Nanobody variants against a Crp/Fnr family regulator

The starting design was a 123-residue nanobody, modelled with its CDR3 and neighbouring framework face against a Crp/Fnr family transcriptional regulator from Hymenobacteraceae. No binder here was made or tested; all structures and binding effects are predictions.

Target: MDTLQQNILQKQFPQLEQPLLQEILQQSVLRQVEEGDEVLRSGQYIRSTILLLNGLLKVYREDDEGNEFLMYYLEPGNACALSIMCSARTEKSQIMAKAVEPSEVVLIPAQLSETWLGKYKTWQSFVIASYRQRFEELLQTLDSIAFKALDERLLFYLERHVKVRGTTIKLSHQQIADELNSSREVISRLLKKLEQTGALTLHRSYIEVHDLALV

Starting design: EVQLVESGGGVVQPGGSLRLSCAASGFTYSIINMYWYRQAAGIERELIASIKKDGHTQYVDSVKGRFTISRDNSENTMYLQMNSLRAEDTGLYYCTAIREDDDDRYPNVKIYWGQGTLVTVSS

Structure prediction before any mutation:
């Protein structure tokens, strides 16, 4: 890697100490990848730690039928998190990654990146922060899934009430949330969504249900 | 498969010179960067010199001006010329190579290590 690549590396990874940046410059390989090129395939043994210097990678999983499930996008200044620790144990990848625009990746032999965990504190911190960020993104995804499932549970709850008690629901949003093991804020948001479809009208002290089949 | 074999180590007096060789075999059309590492007793291996396929070289400060890395791509051989040797240069010297692994059709690299050649600098 040359002087221009040294400046870019330092800019994208400013938290890394200078001796480590020098090892990366000396002992890594810079690779250009085109849009659509796969950078990591499921079932491949991970032999490299992958840093993104420029461009954008899509990180995703495939099910048994080949359907893709987006996990996250990897931006410059970040590492493919599984490539850091899974490569240290010679494990097969459980994720896939591909470039969604022209990209530059830095390939570090897994044996070297592993030894740096014991040698450089800024590498340790970088690795931990990378996994923490991915974990936080996973938590956000789980919240989104839970809200979608709660939509279905709320609709079923409202249908049962209408069948038994009529189309006027004199329950607070907090009371409904308690019954569905959710928060008032989430229930209020979901009820507002149903109002926007015309299925119900929200009033100060009650909910008027029109037609839940409109959903 | 890449195999690396070092030679040229030995005993030398302070201020003396040695030339290490590293013969690489078993590679086909992959890009190879090559390196010398040094390991003194009780210390982790340290990178001391590197040479890329295009001939670009880098050195750590402790050997700059005294050591020269070179490669002969026609013989797949790397050299380390060590001049003005000091007692602290004593150690096991490893040749390494990093190859981009084109067989998987994905960006990947693999590192190879030689078994090492011993250099002893003593009066």
């Amino acid at each position: 890697m040359d002087t221009l690549q040294q400046n870019i590396l330092q800019k994208q990874f400013p938290q890394l100490e200078q001796p480590l940046l020098q090892e990366i410059l000396q002992q890594s390989v810079l690779r250009q990848v085109e849009e659509g090129d796969e950078v990591l395939r499921s079932g491949q043994y991970i032999r490299s730690t992958i840093l993104l210097l420029n461009g954008l990678l899509k990180v995703y999983r495939e099910d048994d039928e080949g359907n893709e499930f987006l996990m996250y996008y990897l931006e410059p200044g970040n590492a493919c998190a599984l490539s850091i620790m899974c490569s240290a144990r010679t494990e097969k990848s459980q994720i896939m990654a591909k470039a969604v625009e022209p990209s530059e990746v830095v390939l570090i032999p897994a044996q070297l990146s592993e030894t740096w965990l014991g040698k450089y504190k800024t590498w340790q911190s970088f690795v931990i922060a990378s996994y923490r960020q991915r974990f936080e993104e996973l938590l956000q995804t789980l919240d989104s899934i839970a809200f979608k499932a709660l939509d279905e549970r709320l609709l079923f709850y409202l249908e049962r009430h209408v069948k038994v008690r009529g189309t006027t629901i004199k329950l607070s949003h907090q009371q409904i949330a308690d019954e569905l093991n959710s928060s008032r804020e989430v229930i209020s948001r979901l009820l507002k969504k149903l109002e926007q479809t015309g299925a119900l009208t929200l009033h100060r002290s009650y909910i008027e249900v029109h037609d839940l089949a409109l959903v | 498969e890449v195999q690396l074999v070092e030679s040229g180590g030995g005993v030398v007096q302070p201020g003396g010179s040695l030339r290490l060789s590293c013969a690489a075999s078993g590679f086909t059309y992959s890009i190879i960067n090559m390196y010398w590492y040094r390991q003194a007793a009780g210390i982790e291996r340290e990178l001391i010199a590197s040479i890329k396929k295009d001939g670009h070289t880098q050195y750590v400060d402790s050997v700059k001006g005294r050591f020269t890395i070179s490669r002969d791509n026609s013989e797949n051989t790397m050299y380390l010329q060590m001049n003005s040797l000091r007692a602290e240069d004593t150690g096991l010297y490893y040749c390494t190579a990093i190859r981009e692994d084109d067989d998987d059709r994905y960006p990947n690299v693999k590192i190879y290590w030689g078994q090492g050649t011993l250099v002893t600098v003593s009066s």

Numbering is sequential along each chain, not by an antibody scheme. Binder Y35, Y37, L47 and Q58 gathered around the target's helical Q26 and Q27. Binder I98, V109 and I111 surrounded target P109, in a hydrophobic patch that included V29, L107 and L112. The middle of CDR3 reached the target's charged R31, E38, R41 and R47.

The Y106R variant was predicted to perform worse than the starting design, the first incumbent. The CDR3 tyrosine had hydrogen-bonded to target E38 and R41 and rested against Q44. With arginine, the binder could not be placed reliably, so repulsion from R41 remained only a possible cause.

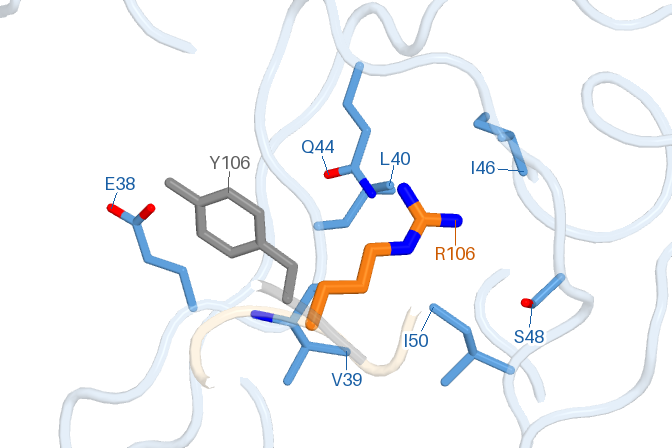
Y106R overlaid on the earlier pose near target E38, V39 and Q44, with the old side chain gray, the new one orange and target residues blue. Each close-up shows one of several predicted models, with close polar atoms joined by dashes; the discussion ignores those that don't recur across predictions.

I judged N108Y, also in CDR3, a loss for predicted binding. Asparagine had lain against target R47 and hydrogen-bonded to both the side chain and backbone of S48. No dependable pose emerged for the variant; the ring was probably too large for this polar site.

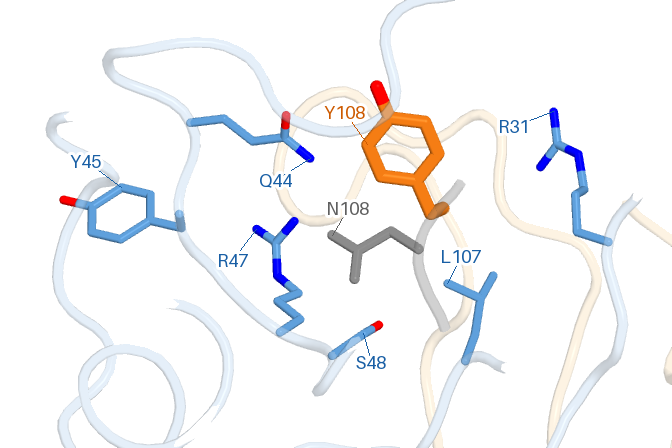
N108Y overlaid on the earlier pose near target R47 and S48.

With Y106I, the binder was expected to bind more strongly, and this variant became the incumbent. Isoleucine gave up tyrosine's hydrogen bonds but still touched target E38, R41 and Q44, and added V39. Binder D104 gained a salt bridge to target R41, while binder N108 lost its bond to the backbone of target S48. Compact nonpolar packing and the new charge pair apparently outweighed the lost bonds.

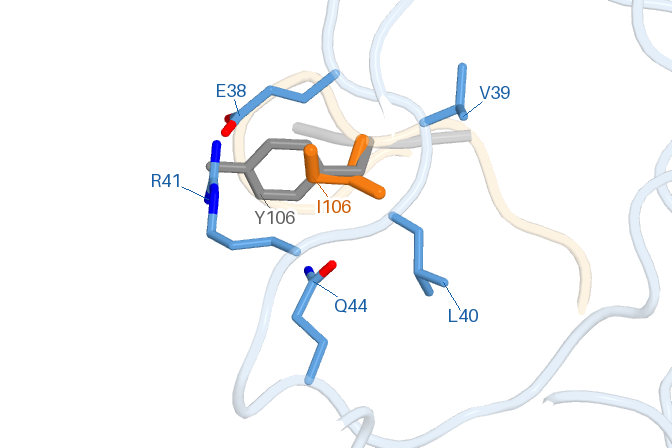
Y106I beside target E38, V39, R41 and Q44.

After D103N, computed affinity was about level with the incumbent, which was retained. Neither side chain made lasting contact with the target from this CDR3 position. The salt bridge between binder D104 and target R41 disappeared at no clear cost, suggesting that it was not decisive alone.

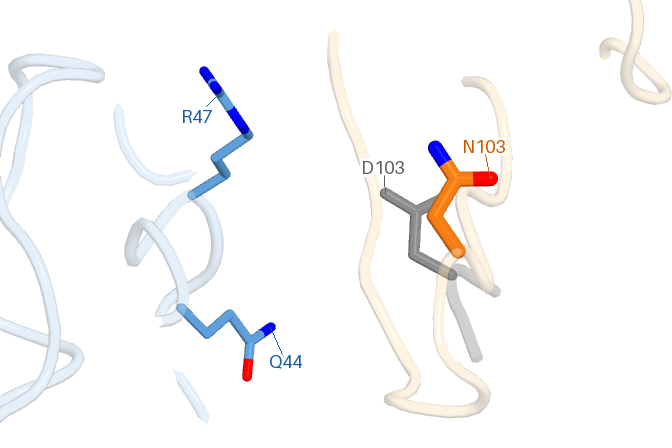
D103N with target Q44 and R47.

The I111S variant performed far worse than the incumbent in the predictions. This CDR3 isoleucine had covered target P109, Q111 and L112, and with serine the binder had no trustworthy placement. A small hydroxyl side chain presumably could not cover that largely nonpolar surface.

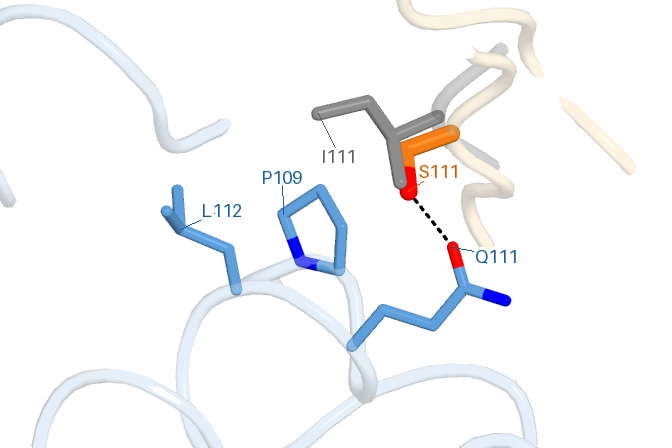
I111S beside target P109, Q111 and L112.

I counted I106F as a loss for modelled binding. Phenylalanine kept contact with target V39, R41 and Q44 but exchanged E38 for L40. Binder N108 regained its bond to the target S48 backbone, and binder K110 met target R47. However, target R41 lost its salt bridge to binder D104 and now had the binder's positive R105 nearby. The ring may have shifted the loop into a poorer arrangement of charges.

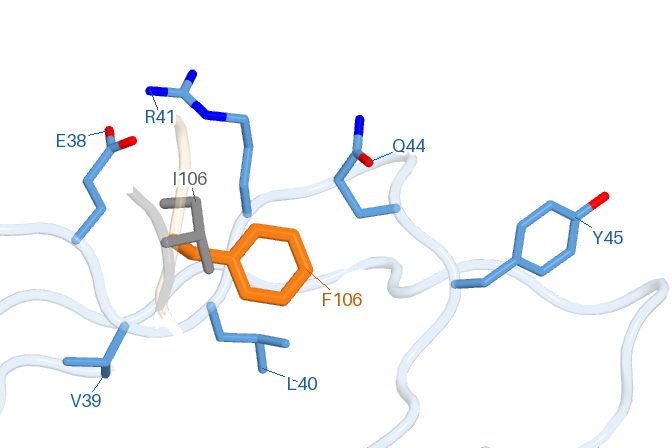
I106F beside target E38, V39, L40, R41 and Q44.

Changed by I106S, the binder was predicted to bind far less strongly. Isoleucine had fitted against target E38, V39, R41 and Q44, whereas the serine variant's pose was uncertain. Serine likely offered too little nonpolar surface for valine and the carbon stems of the polar side chains.

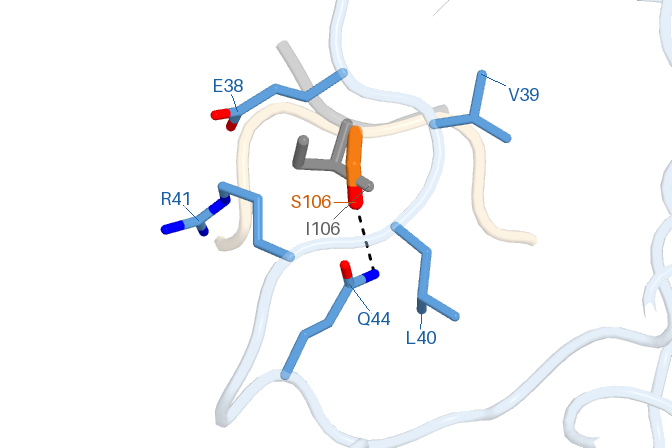
I106S with target E38, V39, R41 and Q44.

After I111V, predicted affinity fell below the incumbent's. Valine still met target P109 and Q111 but no longer reached L112. Its cost was smaller than serine's, suggesting that both hydrophobicity and length mattered here.

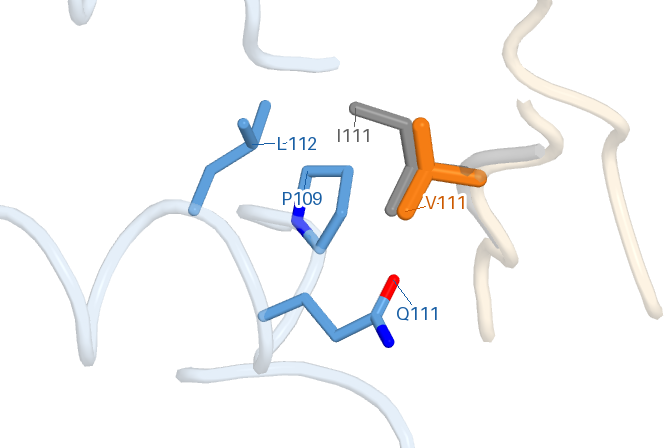
I111V beside target P109, Q111 and L112.

The Y29F variant was predicted to outperform the incumbent, and the change was carried forward with Y106I. Neither ring at this CDR1 position held a steady contact with the target. Binder P107 picked up a contact with target L107, one also seen in the starting design, but the contacts did not explain why removing the hydroxyl helped.

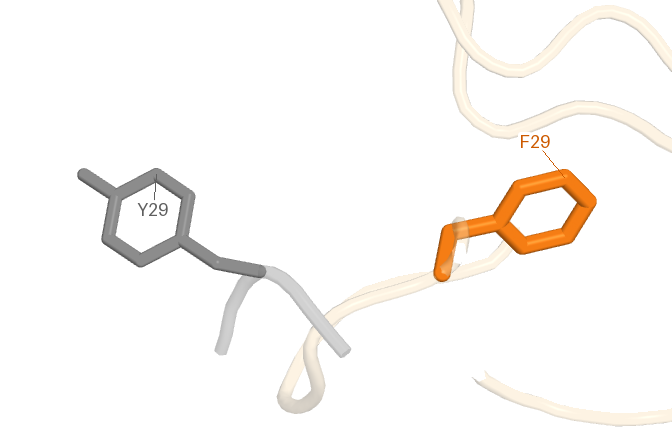
Y29F, with the old binder overlaid on the new pose and no target residue close enough to draw.

I rated D104W a heavy loss for predicted binding. In the incumbent, this CDR3 aspartate held target R41 through a salt bridge and a hydrogen bond from its own backbone. Tryptophan made no lasting contact, and binder D102 also lost a salt bridge to target R31. The bulky, neutral ring seemed to disturb the loop beyond its own position.

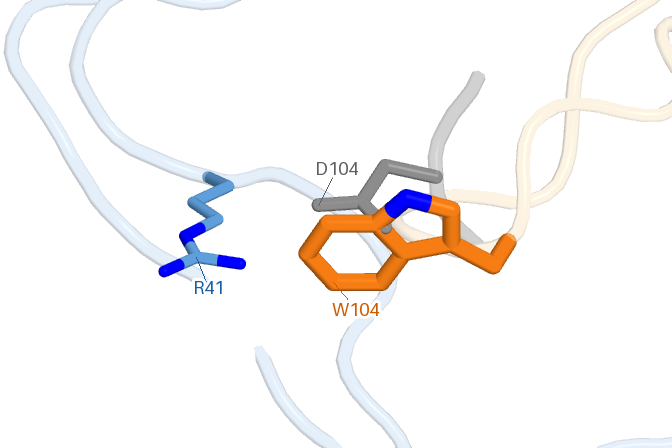
D104W with target R41.

With D104T, the binder was expected to bind less strongly. Threonine lost both links to target R41 and only grazed Q44. The bridge from binder D102 to target R31 went again, binder Y35 stopped leaning on target Q26, and binder K110 came against the like-charged target R47. Both replacements pointed to aspartate helping to position this stretch of CDR3.

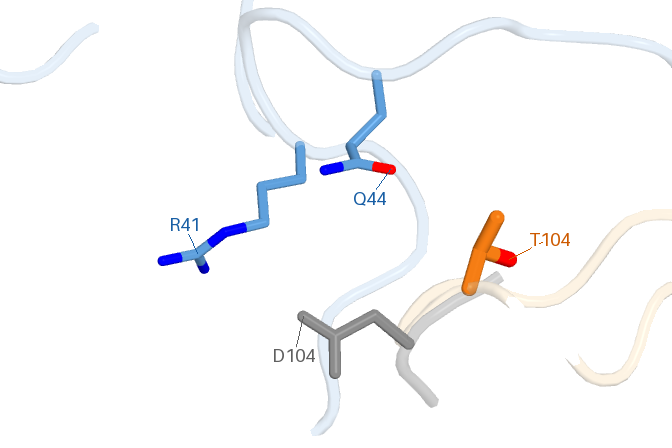
D104T with target R41 and Q44.

After I106H, computed affinity dropped far below the incumbent's. Isoleucine had contacted target E38 and R41 in this background, while histidine touched only Q44. Binder D104 lost both links to target R41, and binder D102 its bridge to target R31. A flat, polar ring apparently could not seat the loop as isoleucine did.

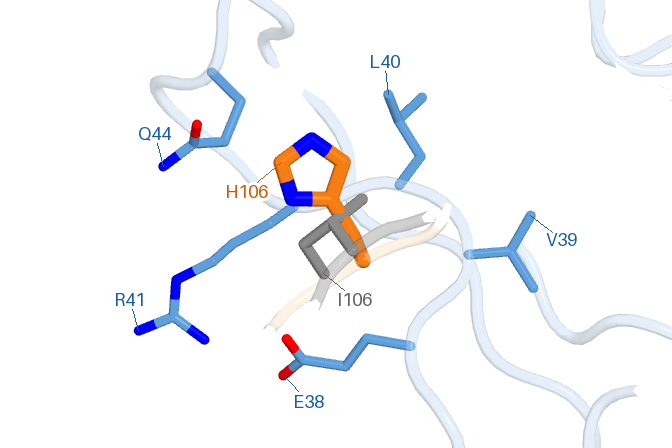
I106H beside target E38, R41 and Q44.

The I106F variant, now made with Y29F present, was predicted to perform far worse than the incumbent. The ring touched target E38, V39 and Q44 but lost isoleucine's contact with R41, and both links from binder D104 to that arginine vanished. Phenylalanine had thus separated this pair in both backgrounds, suggesting that shape mattered as well as hydrophobicity.

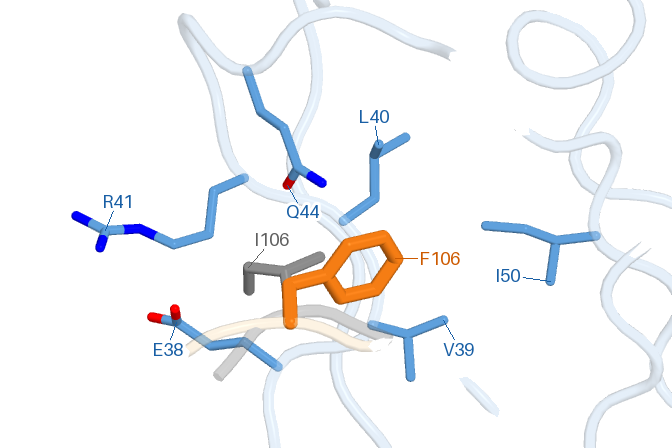
I106F with target E38, V39, R41 and Q44.

I judged Y35S a win for predicted binding, and the variant became the incumbent. The CDR1 tyrosine had rested on target Q26 and Q27 and hydrogen-bonded to the Q26 backbone; serine bonded to Q27 instead. Binder framework residue Y37 gained a hydrogen bond to target E23 and settled against E23 and Q27, although binder W113 lost its bond to target Q111. The smaller side chain may have let the framework sit closer to the helix.

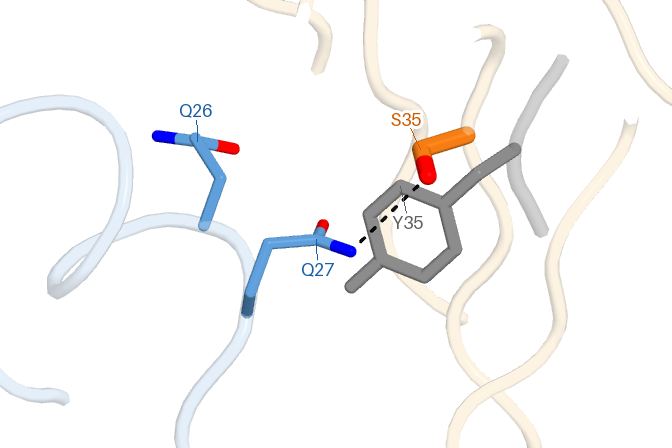
Y35S beside target Q26 and Q27.

Changed by I98H, the binder was predicted to bind far less strongly, so the incumbent stayed. This CDR3 isoleucine had spanned target Q27 and P109, and the histidine variant could not be positioned with confidence. A polar ring probably fitted poorly where the helix met the hydrophobic patch.

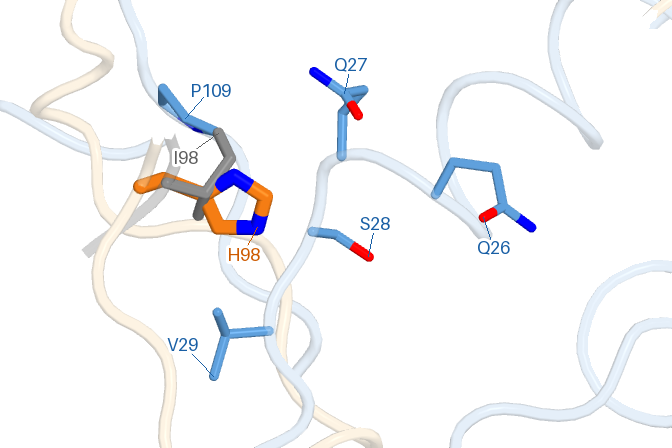
I98H overlaid on the earlier pose near target Q27, V29 and P109.

The best design of the series carried Y29F, Y35S and Y106I. It ranked far above the start in predicted binding, and its interface was modelled with confidence.

Final design: EVQLVESGGGVVQPGGSLRLSCAASGFTFSIINMSWYRQAAGIERELIASIKKDGHTQYVDSVKGRFTISRDNSENTMYLQMNSLRAEDTGLYYCTAIREDDDDRIPNVKIYWGQGTLVTVSS

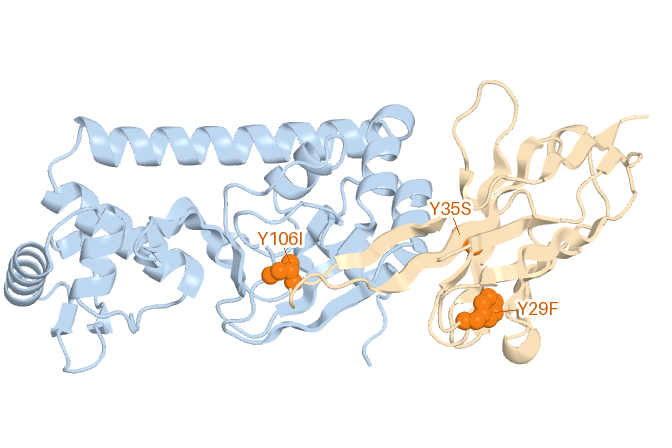
The whole final complex, with the target pale blue, the binder pale orange and side chains that differ from the start as orange spheres.

Against this target, the predictions favored branched aliphatic side chains in CDR3: isoleucine at 98 and 111 around target P109, and at 106 against target E38, V39 and R41. Binder P107 and V109 added nonpolar contacts but were never varied. The favored polar partners were asparagine at 108 for target S48 and aspartate at 104 for target R41, while the unvaried binder E100 and D102 paired with target R31. At the helix bearing target E23, Q26 and Q27, a small serine at binder position 35 was preferred, with Y37, L47, S50 and Q58 supplying the surrounding contacts. Phenylalanine was favored at 29 for no evident reason, and 103 tolerated asparagine. The predictions argued against rings, arginine or serine at 106, shorter side chains at 111, histidine at 98, tyrosine at 108, and tryptophan or threonine at 104.